Client: Which surface does this 63-residue minibinder cover on its target, a DUF1572 domain-containing protein from the Bacteroidota/Chlorobiota group?

Target: MIPIPWSSGTPEAYLVGLSISKLKDDYLPRYERCLSELSDKDVWWREHETNNAVGNIILHICGNMRQWVISGVCGAADIRNRPEEFSARKSRSTAELKDLLRSTITEVCAHLERADPADFKRVRSIQSYSVTGLEALYHAVEHCSYHLGQVVYVTKLRTGKDLRFYNL

Starting binder: SMTREEAIEKAEAIAKKNEPGSFSDALILLGMFAAMNGDDGDDSEDYKFSMKLYFKLREKYAQ

Modelled complex:
């Protein structure tokens, strides 16, 4: 068992633990289930050229989580190239996208487990916003949830399968 | 397709349960609604609407 330095019962520690659980144990399995149903062609499918494909969405959530958590909460350098997330076309297979998402969530959660408790109150600049680390963490978790809905929709659209994730 | 009014009603029904995962499930539904309307980004009016509604639902039911 690896101790979590903020598991001592403060509200911040509870929210961090819940966030890790949501990312690793809730959202990641649902994303992986969707991706397992999509061919390499399907992950880059778009109805219109102005739409984002599932592949773009996966690159986008990975970039978002790294920027908002690894940089925003934990203070590491922000090396995100947001435009490339949306301009990508057929740059990765479905398997590569699954690996990228899993490795990104794993790394993000490892950073949170090691985070200095003071980082959650520290204000940093992200995308021209001034936010505390806690606000940045909350954004990343909610953002990941919202985009899961988009990926679920496209997966149902392309495969015709009832994924039975929710009572929706 | 789902209207915005229908999306609000469904998201509220989910949030009202106030169970583990209810609020994240409501937000997932709102993301599905946006995608159904051809909106698959996060700089859009649907994203802003979804986040505003999500916070209102948490304020109302997450007590």
């Amino acid at each position: 068992m690896i101790p979590i330095p903020w598991s001592s019962g403060t509200p911040e520690a509870y929210l961090v633990g819940l966030s890790i659980s949501k990312l690793k144990d809730d959202y990641l399995p649902r994303y992986e289930r969707c991706l397992s149903e999509l061919s390499d062609k399907d992950v880059w499918w778009r109805e219109h050229e102005t739409n984002n494909a599932v592949g773009n969405i996966i690159l986008h959530i990975c970039g978002n989580m790294r920027q908002w958590v690894i940089s925003g909460v934990c203070g590491a350098a922000d090396i995100r190239n947001r435009p490339e997330e949306f301009s990508a076309r057929k740059s990765r297979s479905t398997a590569e996208l699954k690996d990228l998402l899993r490795s990104t969530i794993t790394e993000v959660c490892a950073h949170l487990e090691r985070a200095d408790p003071a980082d959650f109150k520290r204000v940093r600049s992200i995308q021209s916003y001034s936010v505390t680390g806690l606000e940045a963490l909350y954004h990343a978790v909610e953002h990941c949830s919202y985009h899961l809905g988009q990926v679920v929709y496209v997966t149902k659209l392309r495969t015709g399968k009832d994924l039975r994730f929710y009572n929706l | 397709s789902m209207t915005r009014e229908e999306a609000i009603e469904k998201a509220e029904a989910i949030a009202k349960k106030n169970e583990p995962g209810s609020f994240s499930d409501a937000l997932i539904l709102l993301g599905m609604f946006a995608a159904m309307n051809g909106d698959d980004g996060d700089d859009s009016e649907d994203y802003k609407f979804s986040m505003k509604l999500y916070f209102k639902l948490r304020e109302k039911y997450a007590q």

Consultant: Mainly the helical stretch from target Y138 to Y153. The binder's second and third helices lie against it, and the loop between them reaches target N51, N52, H60 and R82. All structures and binding effects here are computed, not measured.

Client: Each step builds on the best design so far, the baseline. Where does M51S stand against it?

Consultant: Far behind in predicted binding. Binder M51, in helix 3, rests against target Y146, whereas the serine variant has no dependable placement. The shorter, polar side chain probably leaves that ring less covered.

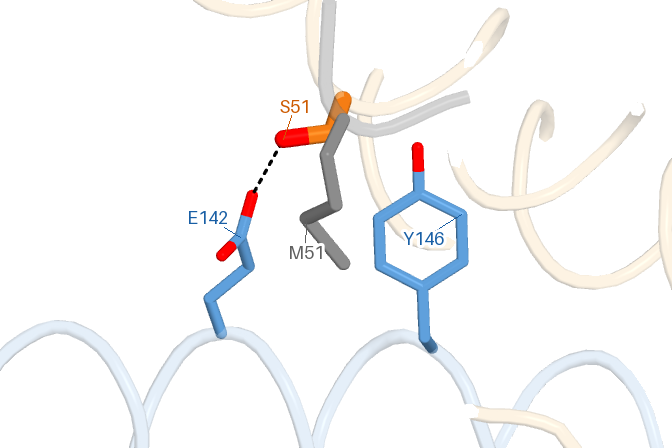
M51S near target E142 and Y146, with the old side chain gray, the new one orange and target residues blue. Here and below, any dashes link polar atoms that lie close in one sampled model; the text counts only contacts that most of the models share.

Client: Does the variant with I28M, A35I and S50T hold on more tightly?

Consultant: Seemingly not; its modelled grip loosens. In the baseline, binder I28 meets target S145, L148, G149 and Y166, A35 meets target Q150 and Y153, and S50 meets target Y146. The variant's position is uncertain, and no single change can be blamed.

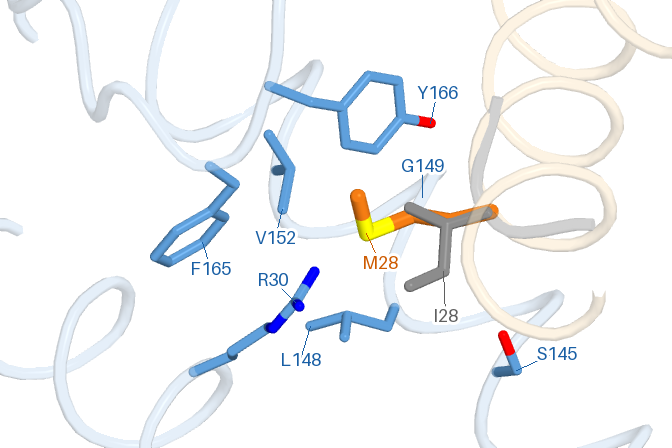
I28M with target residues including S145, L148, G149 and Y166.

Client: Say whether M36E hurts or helps binding.

Consultant: Neither, by prediction, so M36 stays. Glutamate leans on target Y153 from helix 2 as methionine does, which suggests some tolerance here, although binder M51 loses touch with target Y146.

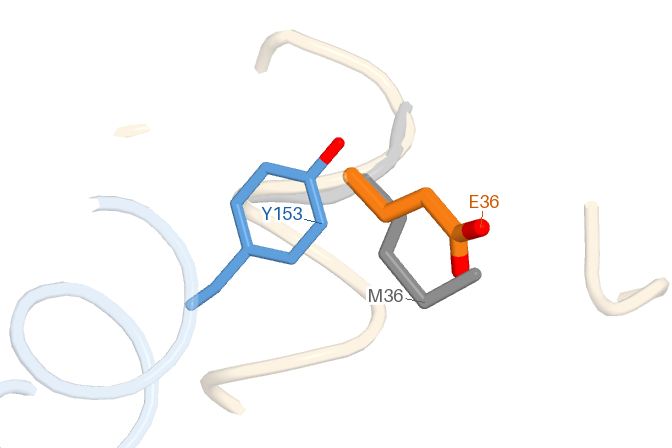
M36E beside target Y153.

Client: Where does D25S stand?

Consultant: Far behind the baseline, as computed. Binder D25, in helix 2, forms a salt bridge with target R30 and touches Y166. Serine cannot supply that charge, which may be why the variant finds no reliable position.

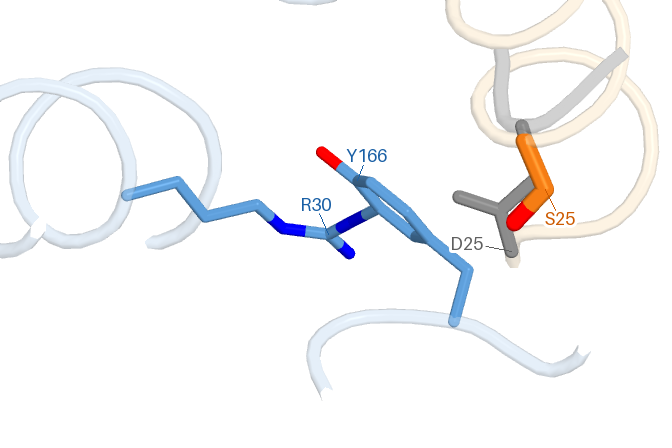
D25S overlaid on the baseline pose, with target R30 and Y166.

Client: Do L29F, M36L and D42Y together tighten the hold?

Consultant: Seemingly not; the predicted grip loosens greatly. Binder L29 and M36 originally touch target L168 and Y153 respectively, while loop residue D42 hydrogen-bonds to target H60 and H143 and pairs with R82. The new contacts are uncertain. Losing that polar network is a plausible cause, but this step doesn't isolate it.

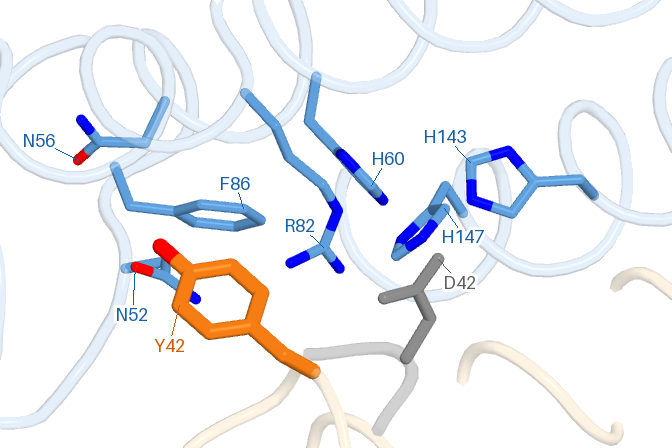
D42Y overlaid on the baseline pose, with target residues including H60, R82 and H143.

Client: Does A34N hurt or help?

Consultant: It is predicted to hurt badly. Binder A34, in helix 2, only grazes target Y146 and Q150, yet with asparagine the complex is poorly defined. There may be no room for a larger polar group.

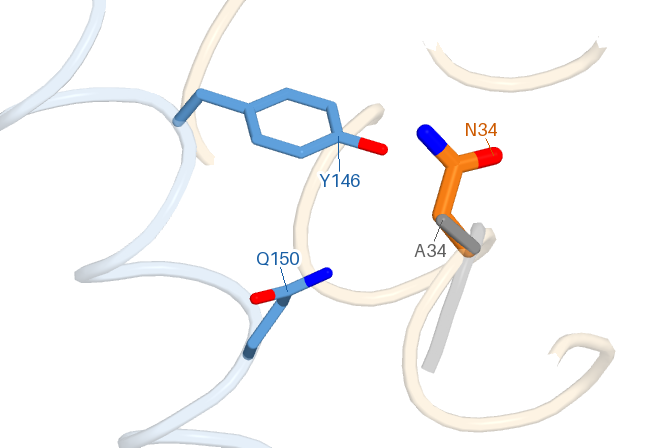
A34N overlaid on the baseline pose, with target Y146 and Q150.

Client: How does L27N compare with the baseline?

Consultant: Behind it in expected binding. Binder L27, in helix 2, lies across target E142, S145 and Y146. Asparagine leaves the docking uncertain, perhaps because it lacks leucine's nonpolar surface.

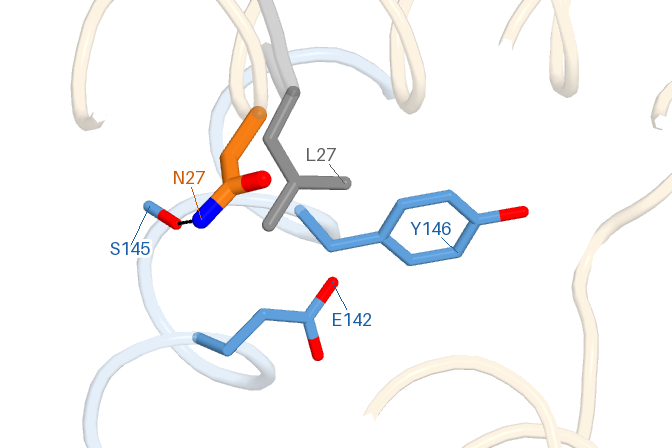
L27N with target E142, S145 and Y146.

Client: Does the E59L variant hold on more tightly?

Consultant: Seemingly yes, in the predictions, and it becomes the baseline. Neither residue at this helix 3 position keeps a consistent contact with the target, so the contacts don't explain the gain.

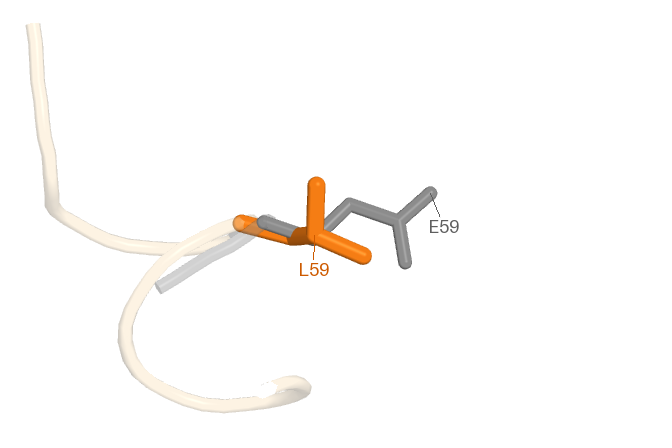
E59L, with no target residue near enough to draw.

Client: Say whether Y47W hurts or helps.

Consultant: It hurts modelled binding severely. Binder Y47, in helix 3, sits against target Y146, and the tryptophan variant cannot be placed with confidence. Its larger ring may not fit.

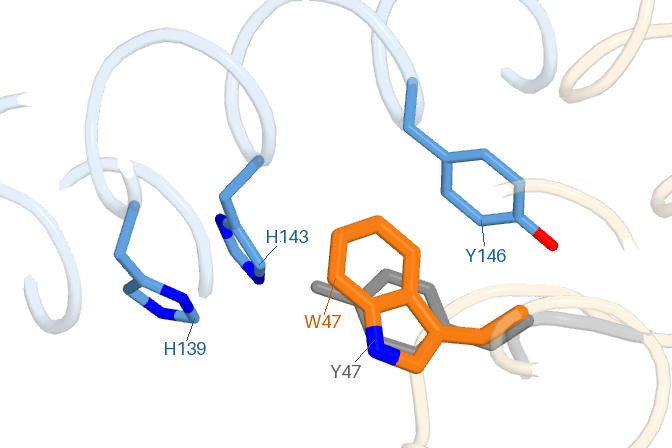
Y47W with target H139, H143 and Y146.

Client: Where do S24F, G38N and D46N together leave the binder?

Consultant: Far ahead in predicted binding, and all three carry forward. Binder S24, in helix 2, hydrogen-bonds to target K22 and touches Y27. Phenylalanine instead nestles among target L15, L18, Y138, V141 and E142, keeping the backbone hydrogen bond to S145. Binder N38 loses glycine's backbone bond to target N51, and position 46 still only brushes target Y146.

Nearby, binder F23 gains contact with target L18, and binder D25 switches its salt bridge from target R30 to K22, approaching the like-charged D26. Covering a largely hydrophobic patch with F24 is a plausible explanation, but the credit belongs to the three changes jointly.

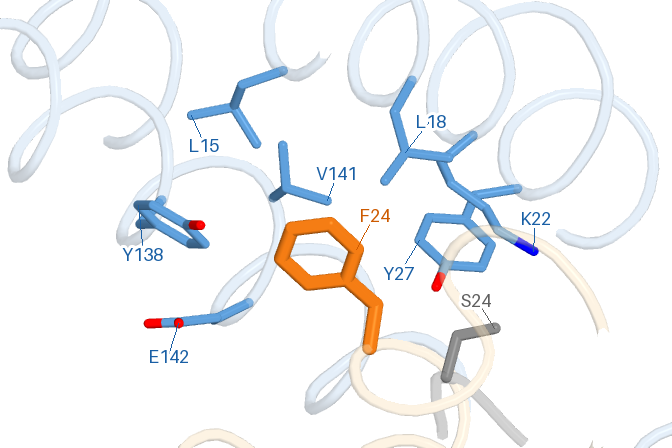
S24F with target residues including L15, L18, Y138 and V141.

Client: Does L27M tighten the hold?

Consultant: Seemingly not; the computed grip loosens sharply. Methionine keeps target S145 and Y146 but drops E142, and binder R58 loses its salt bridge to that glutamate. New contacts elsewhere with target Y146 and Y166 don't compensate. Taken with L27N, this suggests that leucine's shape matters along with its hydrophobicity.

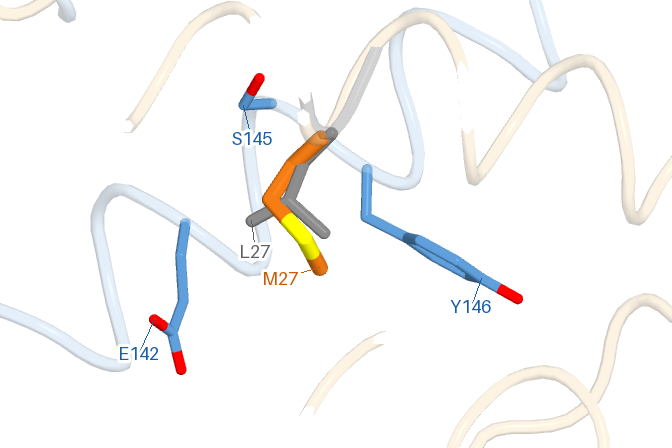
L27M with target E142, S145 and Y146.

Client: Does R58V hurt or help?

Consultant: It is expected to hurt greatly. Binder R58, in helix 3, lies against target Y138 and pairs with E142. Valine has neither the reach nor the charge, which may explain why no clear binding arrangement emerges.

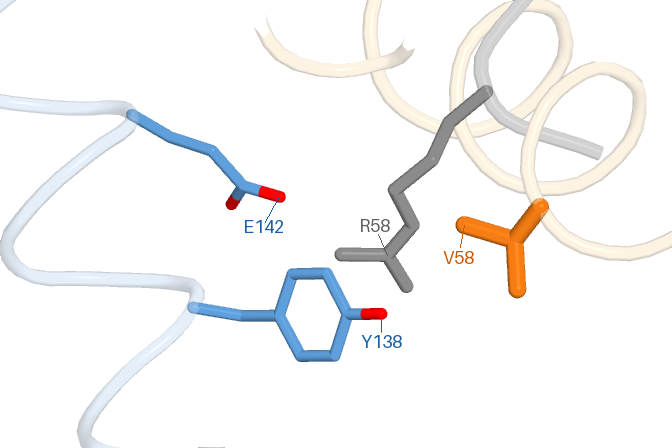
R58V overlaid on the baseline pose, with target Y138 and E142.

Client: Where does Y54K stand?

Consultant: Far behind, as modelled. Binder Y54, in helix 3, presses against target E142 and hydrogen-bonds to it. Lysine offers a salt bridge instead, while binder F23 and L27 lose target L18 and S145 respectively. Charge pairing apparently cannot replace the ring's fit.

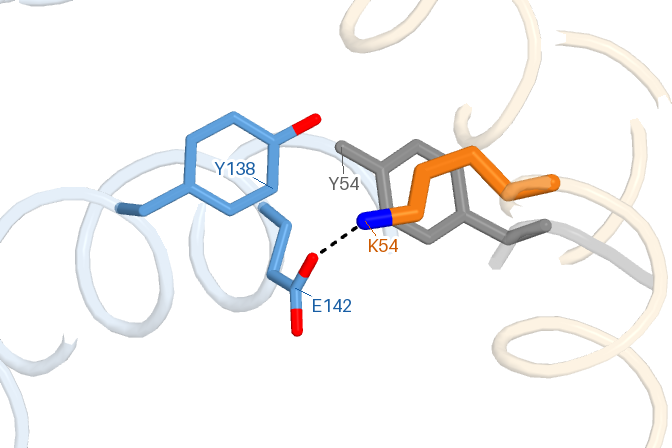
Y54K with target Y138 and E142.

Client: Does the A35V variant hold on more tightly?

Consultant: Seemingly not; its predicted grip loosens. In helix 2, valine keeps alanine's contacts with target Q150 and Y153 and adds V154. Elsewhere the binder gains contacts with target Y146 and E142, but its F23 leaves target L18. The extra bulk may nudge the helix out of place.

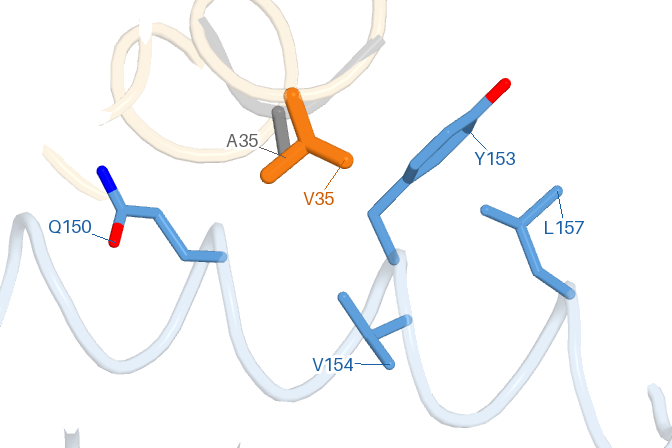
A35V with target Q150, Y153, V154 and L157.

Client: Say whether D40N hurts or helps.

Consultant: It hurts computed binding badly. Binder loop residue D40 touches target N51 and N52 and hydrogen-bonds to the N52 backbone. Asparagine keeps that bond and trades N51 for Q150. Contacts with target L18, Y27 and S145 disappear elsewhere, but the local swap hardly explains so large a drop.

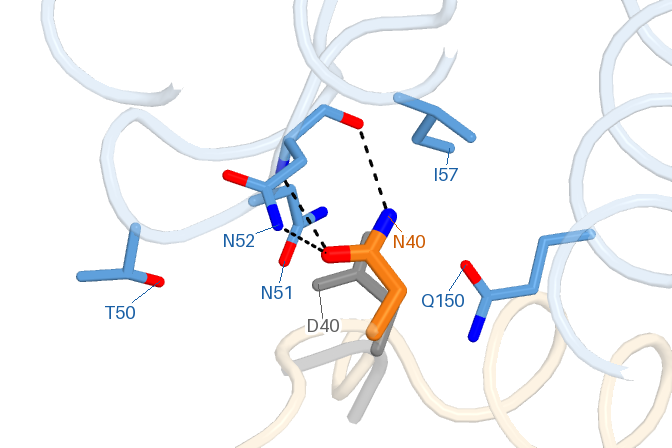
D40N with target T50, N51, N52, I57 and Q150.

Client: Where does D40L stand?

Consultant: Ahead in predicted binding, so it becomes the baseline. Leucine gives up target N51, has a backbone hydrogen bond with N52, and reaches I57, Q150 and V154. Binder G41 gains a backbone bond to target Q150, and binder D42 now touches target H147. Since asparagine also removes the charge, the benefit probably comes from nonpolar packing.

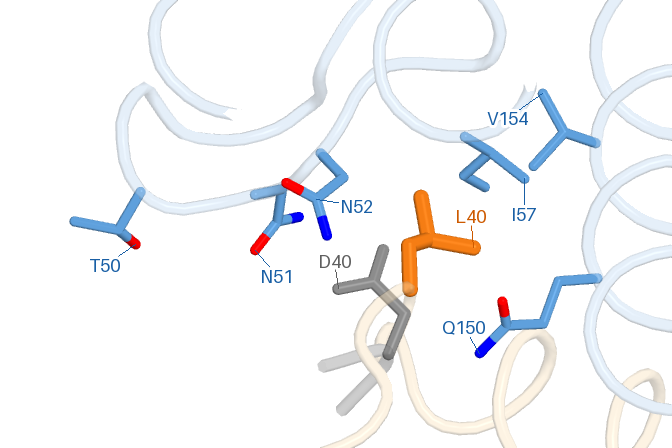
D40L with target residues including N52, I57, Q150 and V154.

Client: Does G31L tighten the hold?

Consultant: Seemingly not; the modelled grip loosens greatly. Binder G31, in helix 2, just skims target Y146, G149 and Q150, and leucine leaves no trustworthy placement. The helices probably pass too closely there for a bulky side chain.

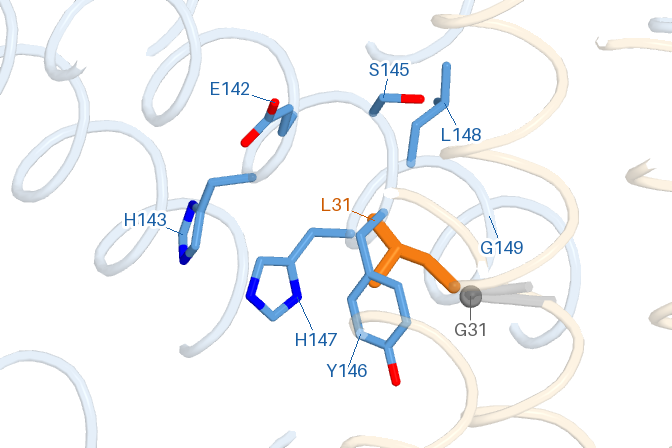
G31L overlaid on the baseline pose, with target residues including Y146, G149 and Q150.

Client: Which design is best overall?

Consultant: The one carrying S24F, G38N, D40L, D46N and E59L. It is predicted to bind far better than the start, with a confidently modelled interface.

Its sequence: SMTREEAIEKAEAIAKKNEPGSFFDALILLGMFAAMNNDLGDDSENYKFSMKLYFKLRLKYAQ

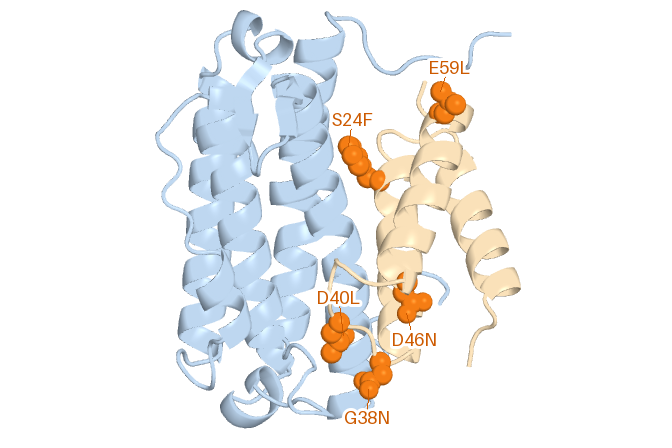
The whole final complex, with the target pale blue, the binder pale orange and side chains that differ from the start as orange spheres.

Client: What does this target want from a binder?

Consultant: The predictions favor a close-fitting, mostly nonpolar helix 2. That means leucine at binder position 27, small residues at 31, 34 and 35, and probably an aromatic ring at 24, though F24 comes with two other changes. Binder I28 and M32 extend that face, and position 36 tolerates glutamate. In the loop, they favor leucine at 40, reaching target I57 and V154.

They also favor keeping the polar partners: binder D25 near target K22 or R30, binder D42 among target H60, R82, H143 and H147, and binder Y54 and R58 on target E142. Binder Y47, against target Y146, and M51 are best retained too. They argue against adding bulk where the helices meet, stripping out salt bridges, or swapping the fitted side chains at 27, 47 and 54, even for ones that look chemically suitable.